User: The target is a type III secretion protein from Paracoccus: MMTSAVPADQTDDLHLLMATAILCGQRGVEAHLLPVFDSWALAYPRDALAGIGRGLYLLGQGDAESAFQTIRHAAENSLTRADQARDVLESLAADLPQYAG

The starting antibody Fv, numbered sequentially along its heavy (HC) and light (LC) chains, is: VH: DVQLQESGPSLVKPSQTLSLTCSVTGDLNKALVISWIRKFPGNRLEYMGFVLLSLFPEYNPSLKSRISITRDTSKNQYYLDLNSVTTEDTATYYCANGNLAYWGQGTLVTVSA VL: DIVLTQSPATLSVTPGNSVSLSCRASQSVSSYLHWYQQKSHESPRLLIKYASTLVSGIPSRFSGSGSGTDFTLSINSVETEDFGMYFCQQDYDPLFTFGGGTKLEIK

A model of the two together, with the target as the first chain:
């Protein structure tokens, strides 16, 4: 049985969400963003969006090691957007080989 | 502590592509996000956009059709490309980290025939 | 876009006197308002972050206040090294914007 249908991407909305995750990470502000990812992960546990978003938040904070772990977990455990999580992980590994481990 | 430095041509002809490089050294965790900002004659500052490492560029909507911000995966260098420039693009260009706490020295680019 | 309006455009002051510079936002930016100094031929220098937090290494004669839409940068006992441009900047919205600047000049 497939999981619940994942809502279709709106490119502008997704792009804004990712930019906001990076910005919130740089500020160290969790307030309204991380609960959105938590709710998404509950509704769509096999979709990688929340893992990618939390990984970007961690990169904004400068915590590359935790970001790698979070995105790797999403890439390995998701049915939807797993390829996007893998692409992000590959790009990060090329950019930061010390954490590719 | 992180250091940023812009480099590139100081003179570009109209309709060409302006291409600049930002070199990042020091504590790279303080500059995983790189922003580009320009200052026009008359002291108006404009945020142009950012990129997170090689991923997720975001651009000022006013520039979105002409701008690209990218990274060289083998070096810690970031690139700004601005296509189809006009004299209105004459400005001092800066790279900075994501929260704008660390800035390069700036480079003046003049667009002139 | 969030518009930041700085006033006055130019402020002439004798060294030793104190001044206040204004930044008004077109909508609330909460406390996500930052102040920069830029002297001739230099890059901007961050002075105050988050409306009122003084950046390490910045002289204590600089202070910031405000929240929402109205913000103030204060310089107590202006020194000759303080002359130059001052900009406010908001990062409440991912499209960062800057104020038009206040030029602080010797009277």
């Amino acid at each position: 049985m497939m999981t619940s249908a994942v809502p279709a991407d709106q490119t502008d909305d997704l792009h804004l969400l990712m930019a906001t995750a990076i910005l919130c990470g740089q500020r160290g502000v969790e307030a309204h963003l991380l609960p959105v990812f938590d709710s998404w992960a509950l509704a769509y546990p096999r979709d990688a969006l929340a893992g990618i978003g939390r990984g970007l938040y961690l990169l904004g904070q400068g915590d590359a090691e935790s970001a790698f772990q979070t995105i790797r977990h999403a890439a390995e455990n998701s049915l939807t957007r797993a390829d996007q999580a893998r692409d992000v992980l590959e790009s990060l590994a090329a950019d930061l080989p010390q954490y590719a481990g | 502590d992180v250091q940023l430095q812009e480099s590139g041509p100081s003179l570009v002809k109209p309709s060409q592509t302006l291409s600049l490089t930002c070199s990042v050294t020091g504590d790279l965790n303080k500059a995983l996000v790189i922003s580009w900002i320009r200052k026009f004659p008359g002291n108006r500052l404009e945020y142009m956009g950012f990129v997170l490492l090689s991923l997720f560029p975001e651009y000022n909507p006013s520039l979105k059709s002409r701008i690209s911000i990218t990274r060289d995966t083998s070096k810690n260098q970031y690139y700004l490309d601005l296509n189809s420039v006009t004299t209105e693009d004459t400005a001092t260009y800066y790279c900075a980290n994501g929260n704008l706490a660390y800035w390069g020295q700036g480079t003046l680019v003049t667009v002139s025939a | 876009d969030i518009v930041l309006t700085q006033s006055p455009a130019t402020l002439s002051v004798t060294p030793g006197n104190s001044v206040s510079l204004s930044c008004r936002a077109s909508q609330s930016v909460s406390s996500y308002l930052h102040w920069y100094q830029q002297k001739s031929h230099e890059s901007p220098r961050l002075l105050i972050k988050y409306a009122s937090t003084l950046v390490s290494g910045i002289p204590s004669r600089f202070s910031g206040s405000g929240s929402g839409t109205d913000f103030t940068l204060s310089i107590n006992s202006v020194e000759t090294e303080d002359f130059g441009m001052y900009f406010c900047q908001q990062d409440y919205d991912p499209l960062f914007t800057f104020g038009g600047g206040t030029k602080l000049e010797i009277k």

Reply: All structures and effects on binding here are computed, not measured.

User: Tell me what LC Tyr50→Phe does to affinity.

Reply: It is predicted to lower it. This CDR-L2 tyrosine only grazes target Arg27, yet without its hydroxyl the antibody cannot be placed reliably. So faint a contact doesn't explain the loss.

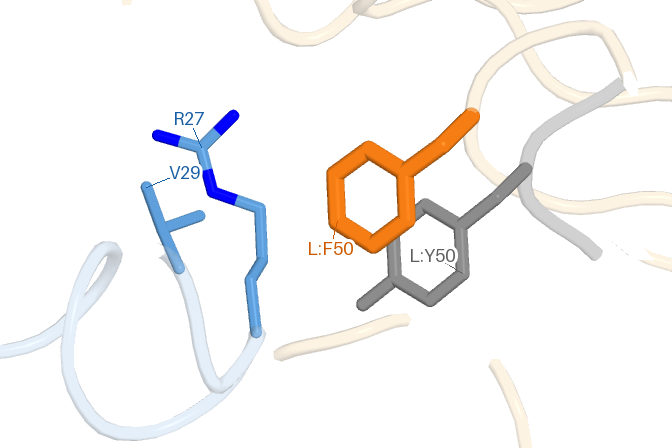
LC Tyr50→Phe, with the old side chain gray, the new one orange, and target Arg27 and Val29 blue. Each close-up shows one of several predicted models, with close polar atoms joined by dashes; some don't hold up in repeat predictions, and the text doesn't count them.

User: With LC Tyr32→Arg, would binding get stronger?

Reply: No, it is expected to weaken. In CDR-L1, the tyrosine rests against target Arg27 and Val29, while the variant has no dependable pose. Arginine may sacrifice that packing and repel target Arg27.

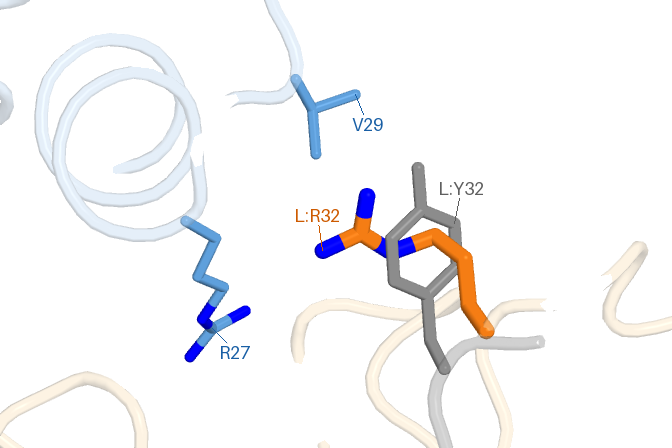
LC Tyr32→Arg beside target Arg27 and Val29.

User: Would HC Ala101→Asp hurt binding?

Reply: Yes, it's predicted to hurt. This CDR-H3 alanine has no consistent target partner, and aspartate leaves the binding mode uncertain. The contacts offer no explanation.

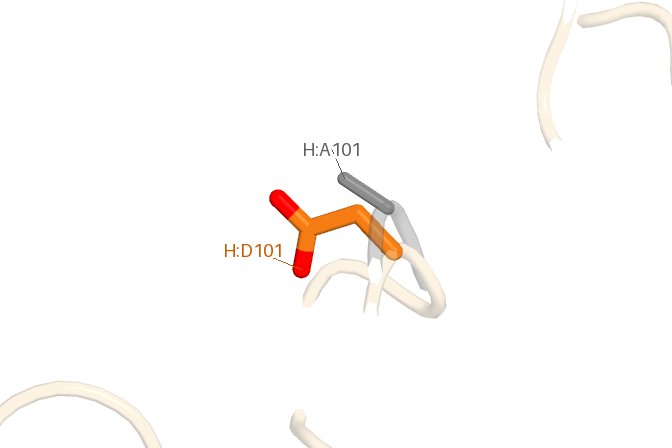
HC Ala101→Asp, with no target residue near enough to draw.

User: Does LC Phe96→Trp improve binding, or is it a liability?

Reply: It's a predicted liability. The CDR-L3 phenylalanine lies against target Leu23, and no convincing complex emerges with tryptophan, perhaps because the larger ring doesn't fit.

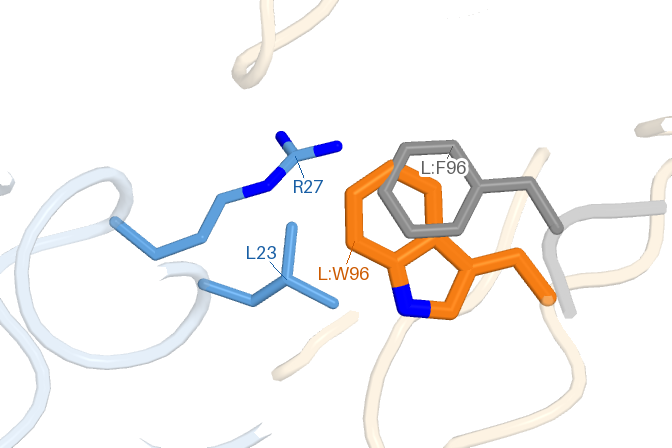
LC Phe96→Trp near target Leu23 and Arg27.

User: Explain whether HC Leu53→Arg gains or loses affinity compared with the baseline.

Reply: It loses predicted affinity. This CDR-H2 leucine nestles against target Asp95 and Leu96. Arginine could in principle pair with the aspartate, but its pose is unresolved, suggesting that nonpolar packing matters more here.

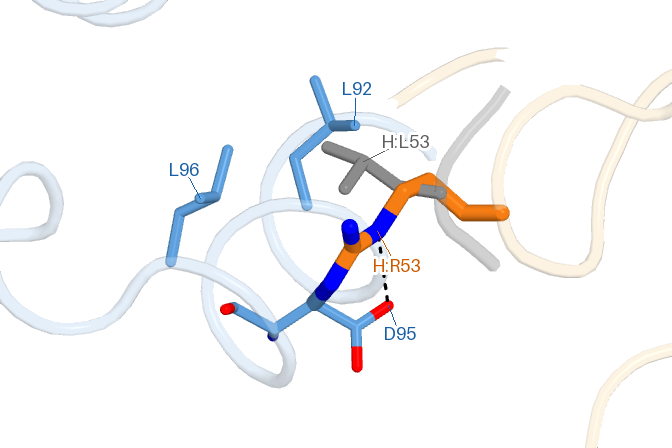
HC Leu53→Arg with target Leu92, Asp95 and Leu96.

User: What does HC Leu52→Asn do to affinity?

Reply: It raises predicted affinity greatly, and this variant becomes the baseline. The CDR-H2 leucine contacts target Ile22 and Leu59, whereas the small, polar asparagine only brushes target Gln26, Leu56 and Leu59.

The pose also shifts. HC Val33 moves from target Gln26 to Arg27, HC Phe50 moves from target Ile22 to Gln26, HC Tyr47 gains a hydrogen bond to target Arg27, and HC Phe56 leaves target Met18. The benefit probably comes from this rearrangement.

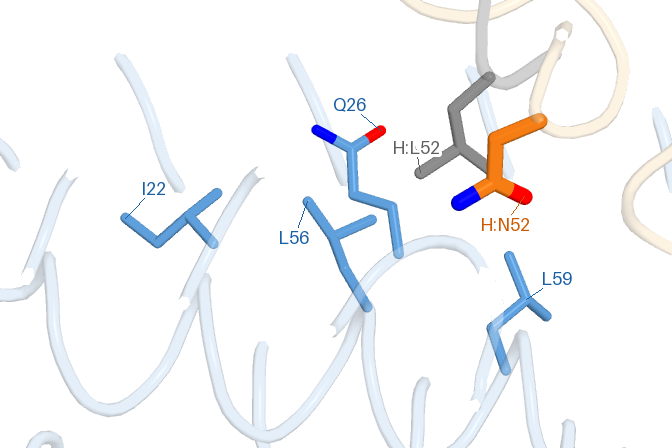
HC Leu52→Asn among target Ile22, Gln26, Leu56 and Leu59.

User: If the antibody carried HC Gly98→Ser, would binding strengthen?

Reply: No, it is predicted to weaken sharply. The CDR-H3 glycine lightly touches target Arg27, and serine yields no trustworthy pose. The loop may need glycine's small size or backbone flexibility.

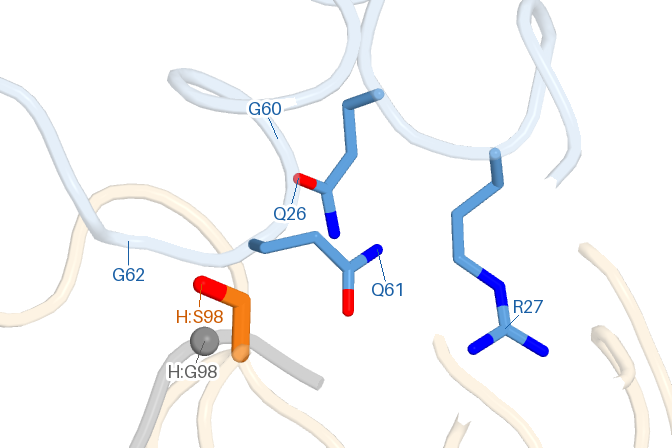
HC Gly98→Ser with target Gln26, Arg27, Gly60, Gln61 and Gly62.

User: Would LC Phe96→Thr hurt how the antibody sticks?

Reply: No, it's expected to help, and it joins the baseline. In the shifted pose, both side chains pack against target Arg27. With threonine, HC Tyr47 also packs against that arginine, whose backbone bond to HC Asn99 gives way to a hydrogen bond with the HC Gly98 backbone. HC Asn52 gains a hydrogen bond to the backbone of target Gln26. A smaller residue may let the interface settle, consistent with tryptophan's earlier loss.

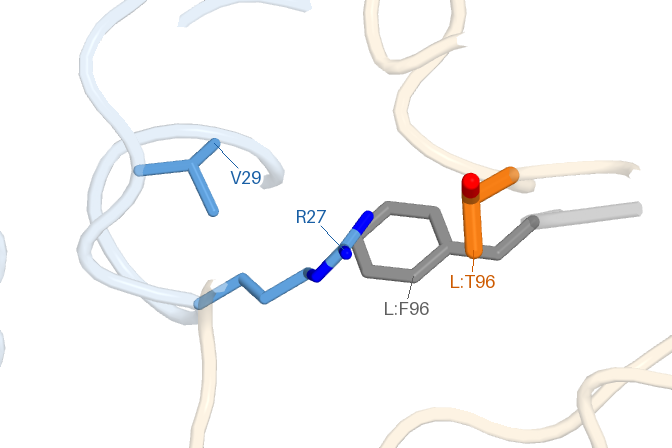
LC Phe96→Thr beside target Arg27 and Val29.

User: Is HC Gly98→Arg an improvement or a liability?

Reply: It's predicted to be a major liability. Glycine's backbone now hydrogen-bonds to target Arg27, while the variant cannot be positioned with confidence. Since serine also fares badly, limited room or backbone strain seems likelier than charge repulsion alone.

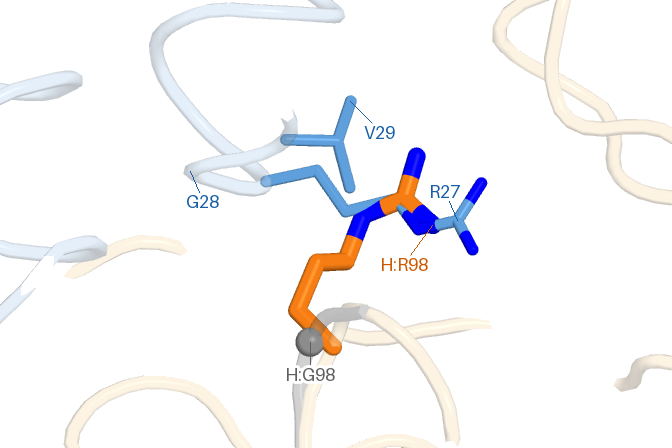
HC Gly98→Arg overlaid on the baseline pose, with target Arg27, Gly28 and Val29.

User: Does HC Leu55→Gln gain or lose affinity against the baseline?

Reply: It loses a great deal of predicted affinity. The CDR-H2 leucine sits on Ser91 and Leu92 of a target helix, where glutamine keeps no lasting contact, probably because the patch prefers a nonpolar partner. HC Asn52 and Ser54 each lose a hydrogen bond, and HC Val33 leaves target Arg27. New contacts, including HC Thr73 with target Asp95, don't compensate.

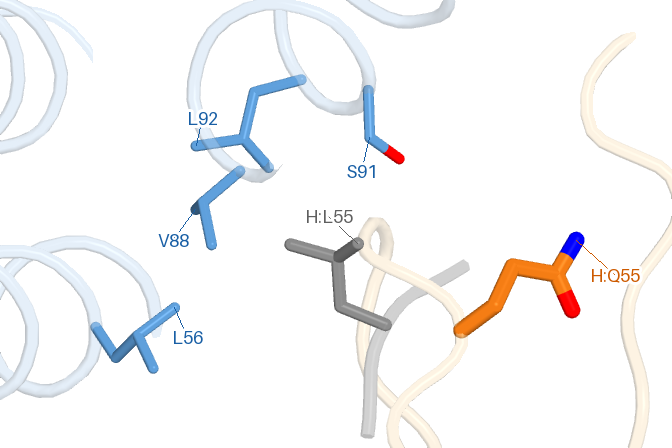
HC Leu55→Gln with target Leu56, Val88, Ser91 and Leu92.

User: Tell me how HC Asn52→Met affects affinity.

Reply: It lowers computed affinity steeply. Methionine's side chain cannot reproduce asparagine's hydrogen bond to the target Gln26 backbone, and the complex becomes uncertain. With leucine also inferior, this site appears to suit a compact, polar residue.

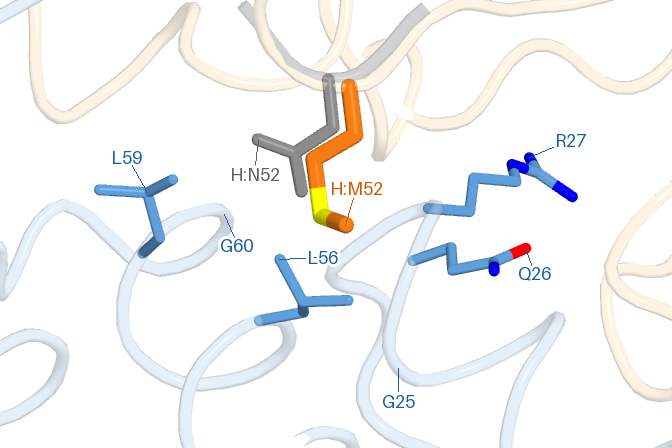
HC Asn52→Met overlaid on the baseline pose, near target Gln26, Leu56 and Leu59.

User: Would HC Leu100→Phe make binding stronger?

Reply: No, modelled binding weakens. The CDR-H3 leucine hardly reaches target Arg27, while phenylalanine packs against it, and LC Tyr50 gains a hydrogen bond to the target Glu30 backbone. However, that arginine loses its hydrogen bond with the LC Pro94 backbone and its packing with LC Thr96, and HC Asn29 leaves target Gly62. The ring may displace better contacts than it adds.

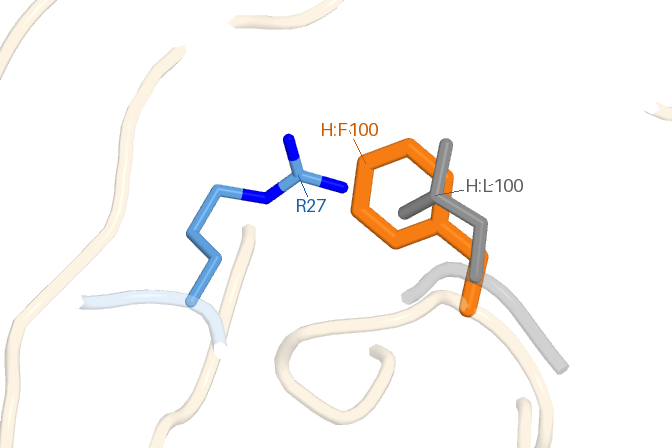
HC Leu100→Phe beside target Arg27.

User: Would LC Tyr32→His hurt binding?

Reply: Yes, it's predicted to hurt badly. Tyrosine now packs against target Ala31 and His32 and hydrogen-bonds to the latter's backbone. Histidine keeps target Ala31 but bonds to the target Glu30 backbone instead. Target Arg27 loses its salt bridge with LC Asp91 and trades packing with LC Thr96 for a hydrogen bond. Given arginine's earlier result here, tyrosine's long aromatic side chain seems to suit this target loop.

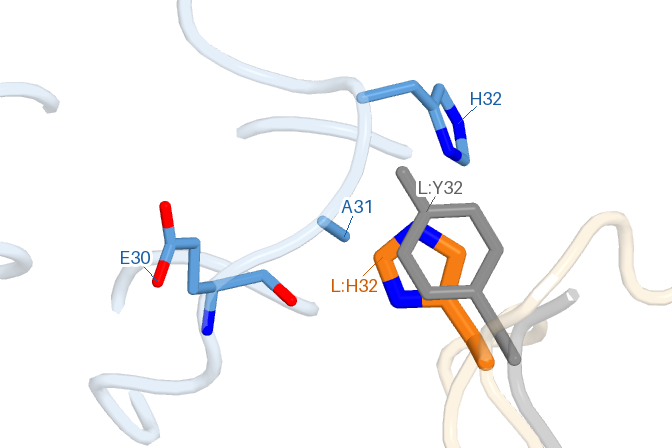
LC Tyr32→His with target Glu30, Ala31 and His32.

User: Does HC Val33→Met improve binding, or is it a liability?

Reply: It's a severe liability in the predictions. The CDR-H1 valine contacts target Arg27, and methionine reaches target Gln26 as well. HC Asn99 and LC Tyr50 gain hydrogen bonds, but HC Asn52 loses its own, and HC Tyr47 and Asn29 lose their packing. The longer side chain may crowd its neighbors.

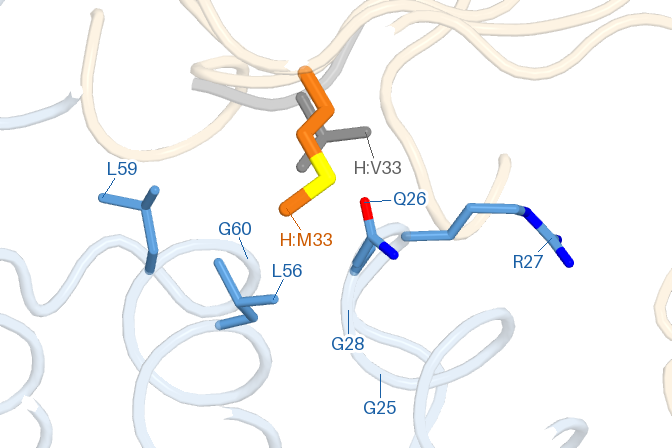
HC Val33→Met near target Gln26, Arg27, Leu56 and Leu59.

User: Explain whether HC Leu32→Tyr gains or loses affinity relative to the baseline.

Reply: It gains predicted affinity and is kept. This CDR-H1 leucine contacts only target Leu59, whereas tyrosine also covers target Gly62, Ala64 and Leu96. Its broad ring probably fits this largely nonpolar surface more fully.

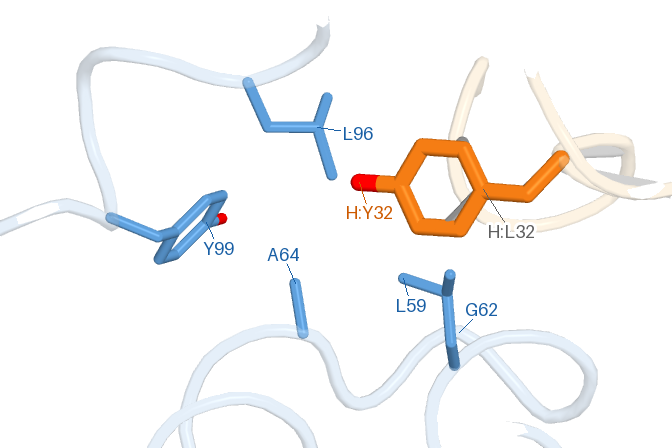
HC Leu32→Tyr with target Leu59, Gly62, Ala64, Leu96 and Tyr99.

User: Which design is best overall?

Reply: HC Leu32→Tyr + HC Leu52→Asn + LC Phe96→Thr, which has a confidently modelled interface and is predicted to bind far better than the start. Its sequence is: VH: DVQLQESGPSLVKPSQTLSLTCSVTGDLNKAYVISWIRKFPGNRLEYMGFVNLSLFPEYNPSLKSRISITRDTSKNQYYLDLNSVTTEDTATYYCANGNLAYWGQGTLVTVSA VL: DIVLTQSPATLSVTPGNSVSLSCRASQSVSSYLHWYQQKSHESPRLLIKYASTLVSGIPSRFSGSGSGTDFTLSINSVETEDFGMYFCQQDYDPLTTFGGGTKLEIK

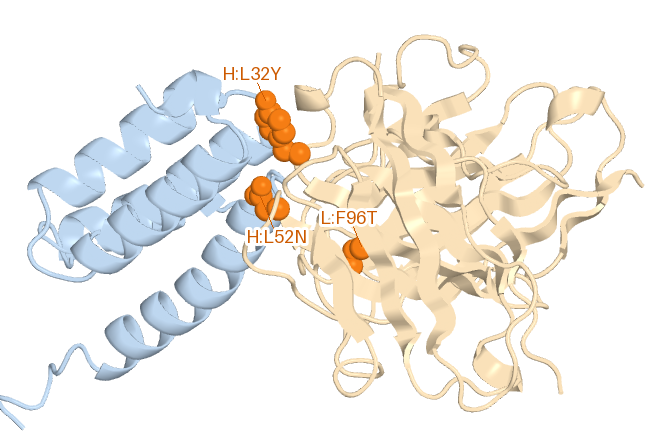
The final complex, with the target pale blue, the antibody pale orange and the substituted side chains as orange spheres.

User: What does this target want from a binder?

Reply: The predictions favor surrounding target Arg27 with a salt bridge from LC Asp91, backbone hydrogen bonds from HC Gly98 and LC Pro94, and packing from HC Val33, Tyr47 and Phe50 and LC Thr96. Several positions here do best with compact residues: glycine at HC 98, valine at HC 33, threonine at LC 96, and asparagine at HC 52, which bonds to the target Gln26 backbone.

On either side, they favor tyrosine, at HC 32 over target Leu59 and Leu96, and at LC 32 along target Glu30 to His32. The target's helical surface suits nonpolar HC Leu53, Leu55 and Phe56, while target Asp95 takes hydrogen bonds from HC Ser54 and a salt bridge from HC Arg71.

They disfavor extra bulk around target Gln26 and Arg27, polar or charged replacements for those CDR-H2 leucines and, for unclear reasons, phenylalanine at LC 50 or aspartate at HC 101. An added contact is not expected to pay off if it disrupts the network around target Arg27.